Interviewer: What is the target, and where is the site?

Designer: It is a bacterial GIY-YIG domain-containing protein, and the site spans strands, loops and neighbouring helices. All structures and binding effects here are computed predictions, not laboratory measurements.

Interviewer: The target sequence is: MEEYRYFIYILSNQSRTVFYTGVTNDLTKRVNEHRNNLTKGFTSKYNIKDLLYYEIFRDINLAIAREKQIKGGSRKKKLELIESMNKDMEDLYLKCKKSDL

The starting binder, a nanobody, is: QVQLVESGGGLVQPGGSLRLSCVDSRSISRSYYRNWYRQAPGKERELVAALLLDGYAMYADSVKGRFTISRDNAKNTVYLQMRDLKPEDTAVYYCNLVPLNIYGRDPWGQGTQVTVSS

In silico complex, binder last:
């Protein structure tokens, strides 16, 4: 069965001092837009382009609720999530593209 | 092949309780998070509860405070504890695993019938 996909994601700047949380139905496209400054706003203003974390959902309401929960959480909570998947806080963009996310 | 087996359904009176189980026969639960869905006759399948990898639990508004999702990784089992059951909870309940990568399939169980009737 083909199913819809929704993603929450966390982006960061080069120094890893700023985190941005978002939700999308096309992770690779959305991150590419951020990296190329095709989105006007916070991430382009502060050069927030590196993908550090993502989660996949089949239900839009679940994805939206998760995004809100992460946004409302502390920096410590965000770091714990990132480190659970990505201990070295490396940019995951190329992995995302290879996996057709 | 991932195989999911739901159990614990049955006929119960309003106000009663049931605990549903979903067993993953291939022991891959650590790579997936778990959902419970339900489908009443003539209605669309709806999300009831989800348990995310970090232990964050989410519920449909209609079941908040009455249903609890949990897991036992040693048994590869996810539970849905249902309390204060109402006639509108009558449905076939399905568990579903969502893989962390896009190439994994979303395995579904066969479902277990819950009927809440006077």
């Amino acid at each position: 069965m083909e199913e819809y996909r929704y993603f929450i994601y966390i982006l960061s700047n080069q120094s890893r001092t700023v985190f941005y949380t978002g939700v999308t139905n096309d992770l690779t496209k959305r991150v590419n837009e951020h990296r190329n400054n095709l989105t006007k706003g916070f991430t382009s203003k502060y050069n927030i382009k590196d993908l550090l974390y993502y989660e996949i959902f089949r239900d839009i309401n679940l994805a939206i609720a998760r995004e809100k929960q992460i946004k409302g959480g502390s920096r410590k909570k965000k770091l714990e999530l990132i480190e659970s998947m990505n201990k070295d806080m490396e940019d995951l963009y190329l992995k995302c593209k290879k996996s057709d996310l | 092949q991932v195989q999911l087996v739901e159990s614990g359904g049955g006929l119960v009176q309003p106000g009663g309780s049931l605990r549903l189980s979903c067993v993953d026969s291939r022991s891959i639960s650590r790579s997936y998070y778990r959902n419970w869905y339900r489908q009443a006759p003539g209605k669309e399948r709806e999300l009831v509860a989800a348990l995310l990898l970090d232990g964050y639990a989410m519920y449909a508004d209609s079941v908040k405070g009455r249903f609890t999702i949990s897991r036992d990784n040693a048994k590869n089992t996810v539970y849905l504890q249902m309390r204060d059951l109402k006639p509108e909870d009558t449905a076939v309940y399905y568990c579903n695993l969502v893989p962390l990568n896009i190439y994994g399939r979303d395995p579904w169980g066969q479902g277990t019938q819950v009927t809440v009737s006077s």

How do they meet?

Designer: Numbering each chain sequentially, the binder's CDR1 touches target Phe57, CDR2 lies against the helix bearing target Leu62 and Arg66, and CDR3 reaches target Arg5 and Arg58.

Interviewer: What do the mutations L52F and N101Y do?

Designer: The pair is predicted to bind better and becomes the baseline. Binder Phe52 touches target Phe57 and Arg66, as leucine did, while position 101 goes from grazing target Ile56 to having no steady partner. These contacts don't explain the gain.

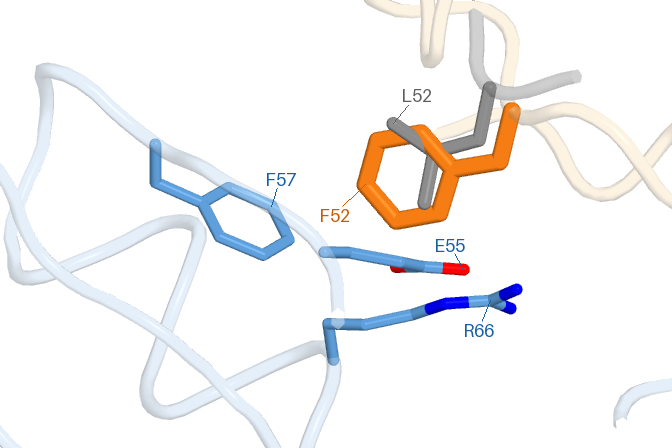
L52F near target Glu55, Phe57 and Arg66, with the old side chain gray, the new one orange and target residues blue. Only one of the repeated predictions is pictured each time, with dashes for its possible hydrogen bonds; the text counts only contacts that most of the models share.

Interviewer: And F52L with V98H and Y103W?

Designer: Predicted affinity increases greatly, and all three are kept, restoring binder Leu52. The pose shifts, and position 98 trades target Ile56 for Arg58. Where binder Tyr103 only brushed the surface, tryptophan rests against target Arg5, Ile56 and Arg58. Its broad ring plausibly suits those arginines, though no mutation can take sole credit.

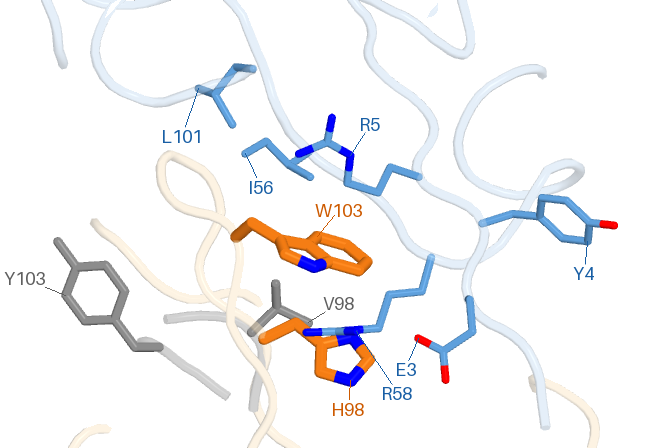
Y103W and V98H near target Arg5, Ile56 and Arg58, with the old binder laid onto the new pose.

Interviewer: What about L53G?

Designer: It ranks better and joins the baseline. Neither residue makes steady target contact, but binder Tyr33 gains a hydrogen bond to target Arg58's backbone, and binder Arg105 leaves that arginine's like charge and meets target Glu3. Glycine may let the loops settle differently.

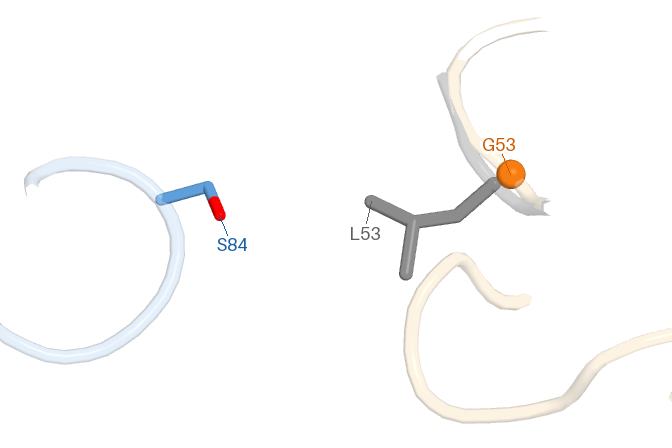
L53G shown with target Ser84.

Interviewer: How do Y33I and Y101W fare?

Designer: They come out behind in the prediction. Binder Ile33 keeps target Phe57 but loses Leu62 and the bond to Arg58. In the current baseline, binder Tyr101 nestles against target Tyr53, Tyr54 and Met85; tryptophan retains that packing but loses a hydrogen bond to Tyr53. Either change could matter.

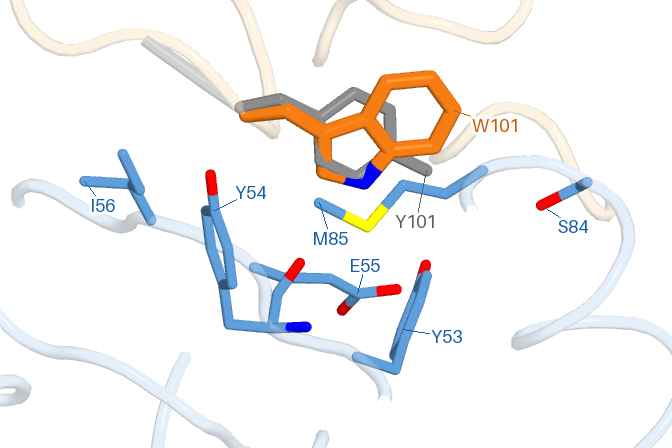
Y101W near target Tyr53, Tyr54 and Met85.

Interviewer: What happens with A50L, Y101M and W103Y?

Designer: This variant is predicted to bind far more weakly. Binder Leu50 touches target Leu62, as alanine did, but Met101 loses target Tyr53. Binder Tyr103 hydrogen-bonds to target Glu3 while giving up Arg58. Reduced aromatic coverage may contribute.

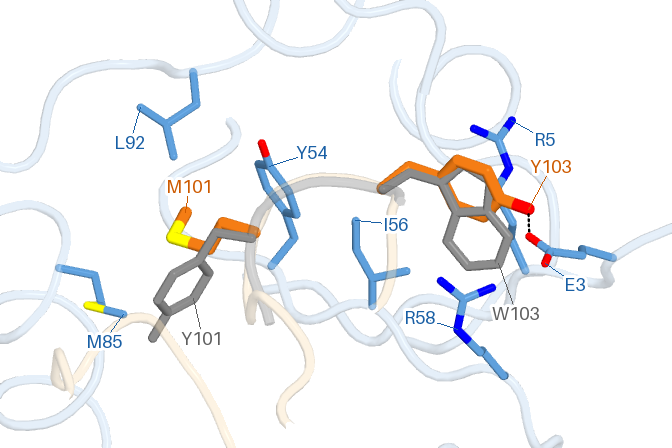
W103Y and Y101M near target Glu3, Arg5, Tyr54, Arg58 and Met85.

Interviewer: And Y33Q alone?

Designer: Predicted affinity decreases. Glutamine still touches target Phe57 but loses Leu62 and the bond to Arg58's backbone. Elsewhere, binder Asp106 gains a salt bridge and Arg105 loses one. A flexible polar chain seems a poor substitute between these hydrophobic target residues.

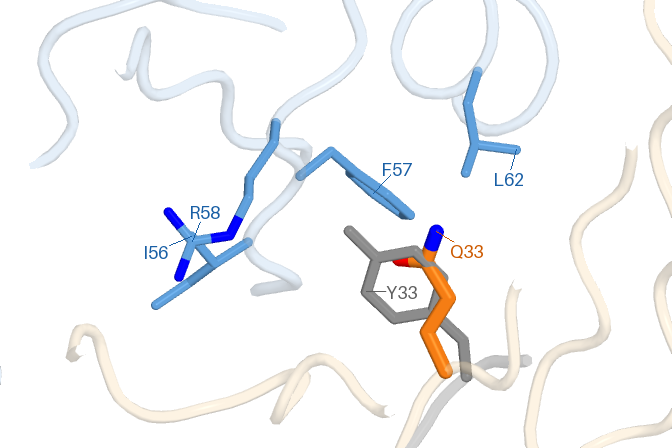
Y33Q near target Phe57, Arg58 and Leu62.

Interviewer: What does I102M do?

Designer: It ranks about the same, so the baseline stays. Both side chains merely graze target Ile56, suggesting little depends on this swap.

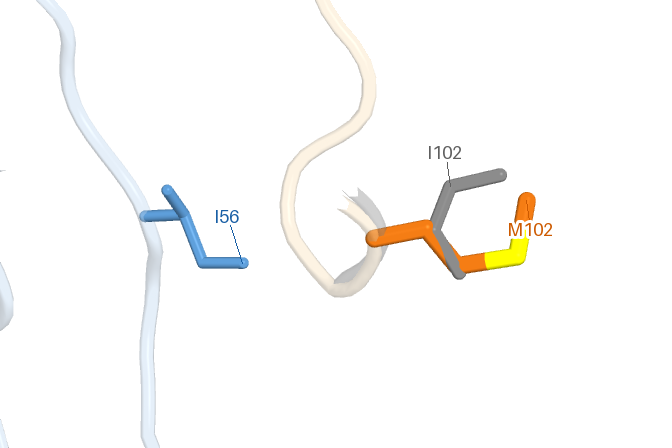
I102M beside target Ile56.

Interviewer: And R105H?

Designer: Predicted affinity is essentially unchanged, and arginine stays. Histidine gives up the salt bridge to target Glu3 and only skims Glu3 and Arg58, so that bridge appears dispensable.

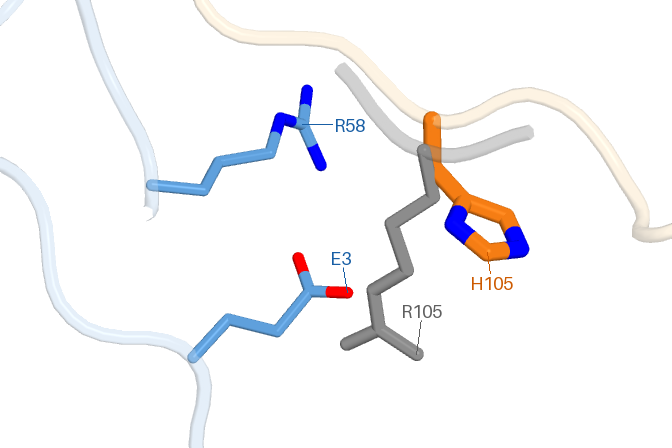
R105H near target Glu3 and Arg58.

Interviewer: How does the trial with D54G, H98I and I102L go?

Designer: It ranks far worse. In the baseline, binder Asp54 forms a salt bridge with target Arg66, and binder His98 hydrogen-bonds to target Arg58, while Ile102 makes little contact. Glycine and isoleucine cannot supply those polar side-chain interactions, but the variant has no reliable predicted placement, so the cause is uncertain.

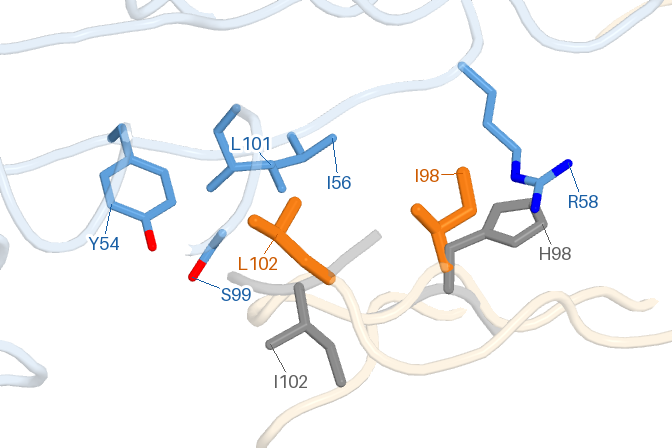
I102L and H98I near target Tyr54, Ile56 and Arg58, with the variant laid onto the earlier design's pose.

Interviewer: What about Y101Q with G104D?

Designer: The pair is predicted to bind worse. Binder Gln101 hydrogen-bonds to target Tyr54 and touches Met85, but loses Tyr53. Binder Asp104 keeps glycine's backbone bond to target Arg58. The missing tyrosine is a plausible cause, though it isn't isolated here.

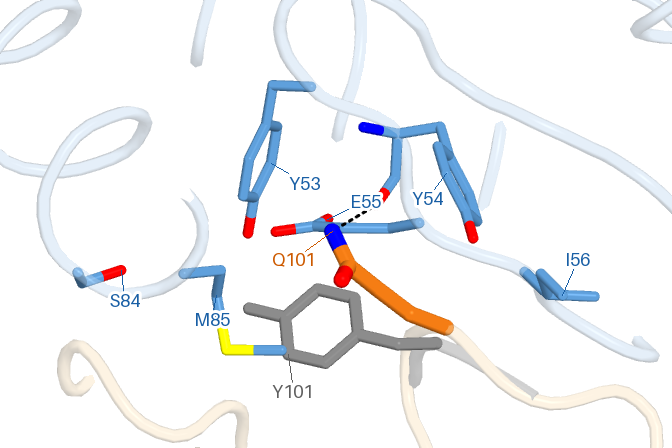
Y101Q near target Tyr53, Tyr54 and Met85.

Interviewer: And H98Q?

Designer: It comes out behind in the prediction. Glutamine both touches and hydrogen-bonds to target Arg58, just as histidine does, so the contacts leave this unexplained. Perhaps the rigid ring fits the arginine better.

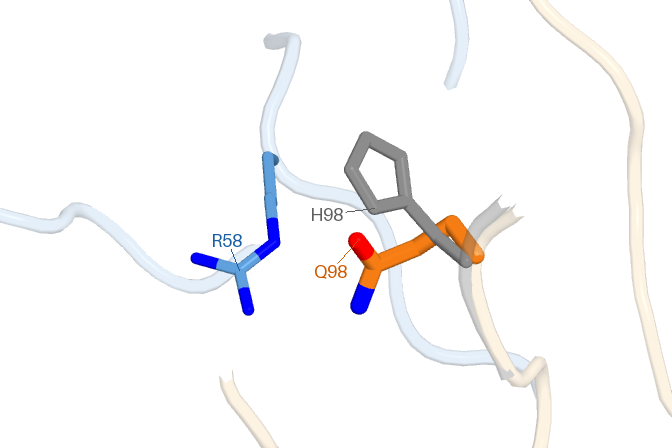
H98Q beside target Arg58.

Interviewer: What follows from L52G, Y101S and W103K?

Designer: Predicted affinity decreases sharply. All three positions lose steady target contact and the pose shifts, bringing binder Ser31 and Tyr32 against target Ile56. Removing so much hydrophobic surface probably undermines the interface, and lysine may be unwelcome near the target's arginines.

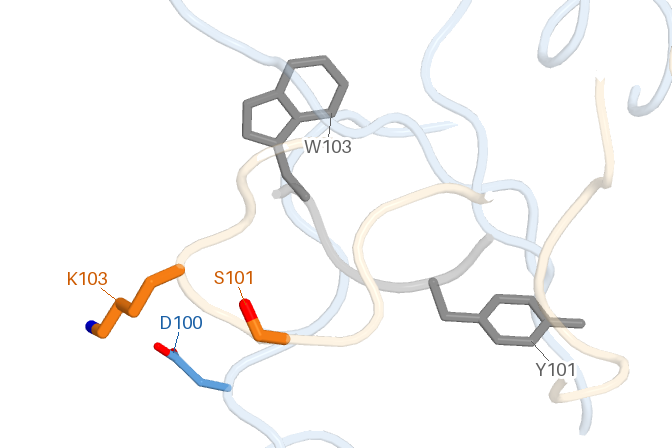
Y101S and W103K with target Asp100, the old binder laid onto the new pose.

Interviewer: How about Y56R?

Designer: It is predicted to bind far worse. Binder Tyr56 lies along target Ala65, Arg66 and Gln69, whereas arginine only brushes Ala65 and Gln69. Binder Leu52 and Leu100 also lose target Phe57. The helix seems to favor a ring over a positive charge beside its own arginine.

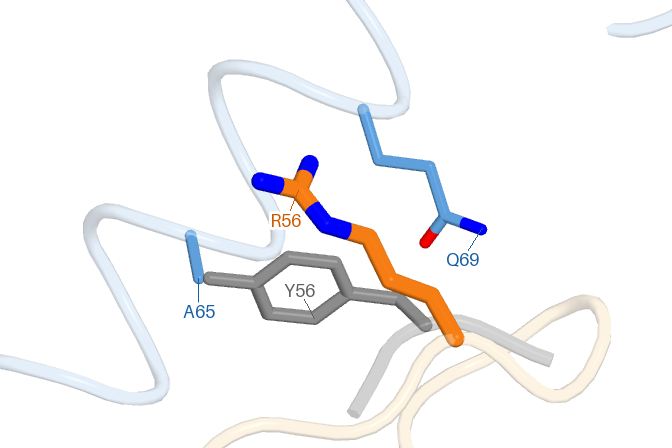
Y56R near target Ala65 and Gln69, with the old binder laid onto the new pose.

Interviewer: And Y33L with G104F?

Designer: They come out about level in the prediction and aren't kept. Binder Phe104 preserves the backbone bond to target Arg58. Binder Leu33 loses tyrosine's hydrogen bond but, unlike isoleucine or glutamine, touches both target Phe57 and Leu62. That packing may matter more than the bond, although G104F could be compensating.

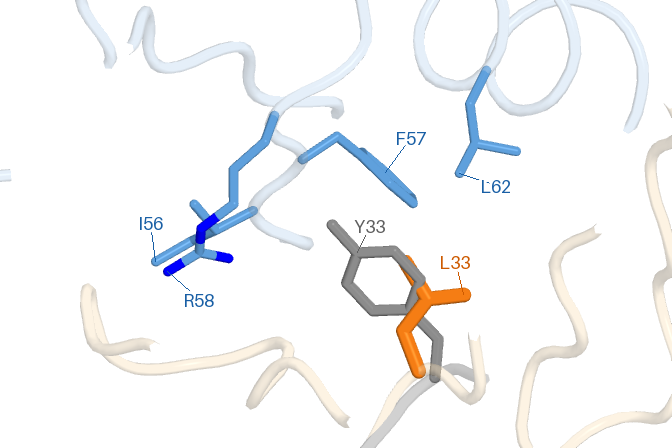
Y33L near target Phe57, Arg58 and Leu62.

Interviewer: What do D54F, Y56L and L100Y do?

Designer: Together they rank far worse. Binder Phe54 exchanges the salt bridge to target Arg66 for contact with Gln69, Lys77 and Leu81. Binder Leu56 also loses target Arg66, and binder Tyr100 keeps its backbone pairing with target Ile56 but loses Phe57. The new packing apparently cannot repay those losses.

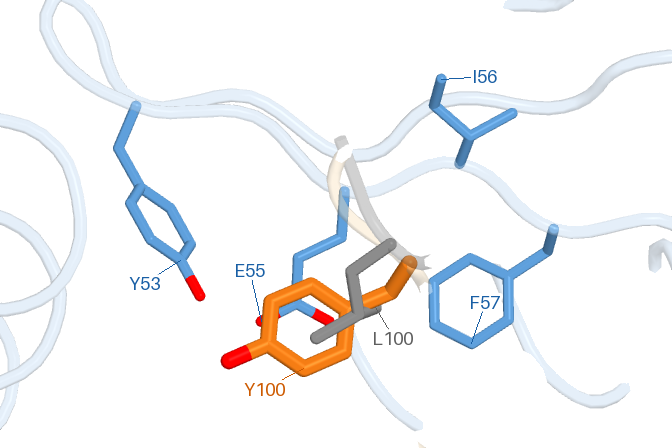
L100Y near target Glu55, Ile56 and Phe57.

Interviewer: And L52V, Y56F and D106E?

Designer: This variant is predicted to bind more weakly. Binder Val52 and Phe56 keep their predecessors' partners, and Glu106 grazes target Arg58 where aspartate had no steady contact. The contacts offer no clear explanation.

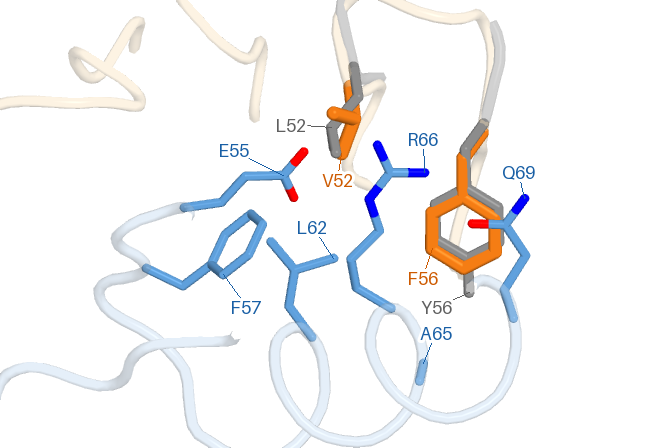
Y56F and L52V near target Phe57, Ala65, Arg66 and Gln69.

Interviewer: What about Y101M alone?

Designer: It ranks worse. Methionine keeps target Tyr54 and Met85 but loses both packing and hydrogen bonding with Tyr53, while binder Tyr33 loses its bond to target Arg58. Every replacement for binder Tyr101 loses the Tyr53 bond, suggesting that its hydroxyl-bearing ring matters.

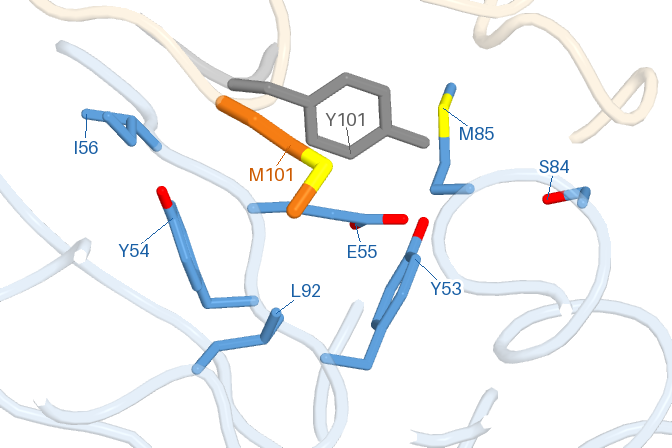
Y101M near target Tyr53, Tyr54 and Met85.

Interviewer: Which design is best overall?

Designer: The baseline carrying L53G, V98H, N101Y and Y103W. It is predicted to bind far more tightly than the start, with a confidently modelled interface.

Its sequence is: QVQLVESGGGLVQPGGSLRLSCVDSRSISRSYYRNWYRQAPGKERELVAALLGDGYAMYADSVKGRFTISRDNAKNTVYLQMRDLKPEDTAVYYCNLHPLYIWGRDPWGQGTQVTVSS

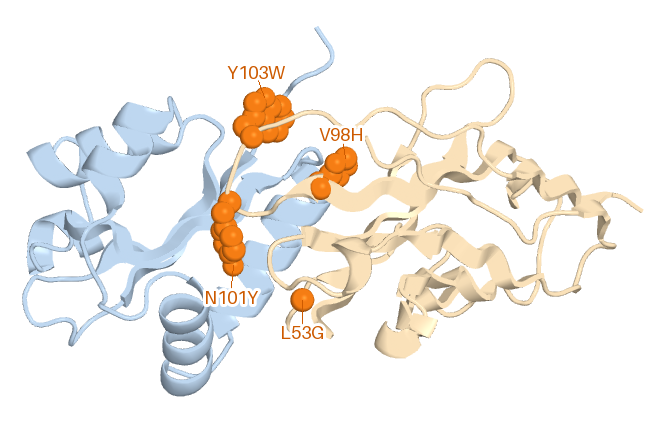
The final complex, with the target pale blue, the binder pale orange and side chains that differ from the start as orange spheres.

Interviewer: What does this target want from a binder?

Designer: In CDR3, the predictions favor rings: His98 against target Arg58, Tyr101 against target Tyr53, Tyr54 and Met85, and Trp103 across target Arg5, Ile56 and Arg58. In CDR2, they favor Tyr56 along the target helix and glycine at 53. Binder position 33 seems to need a hydrophobic side chain reaching both target Phe57 and Leu62.

They also favor keeping binder Leu52 and Leu100 on target Phe57, and binder Asp54 opposite target Arg66, although the evidence for these, as for Trp103, comes from combined mutations. Binder positions 102 and 105 look more tolerant. The predictions argue against arginine at binder position 56, glutamine at 33 or 98, and replacing the aromatic residues at 101 and 103.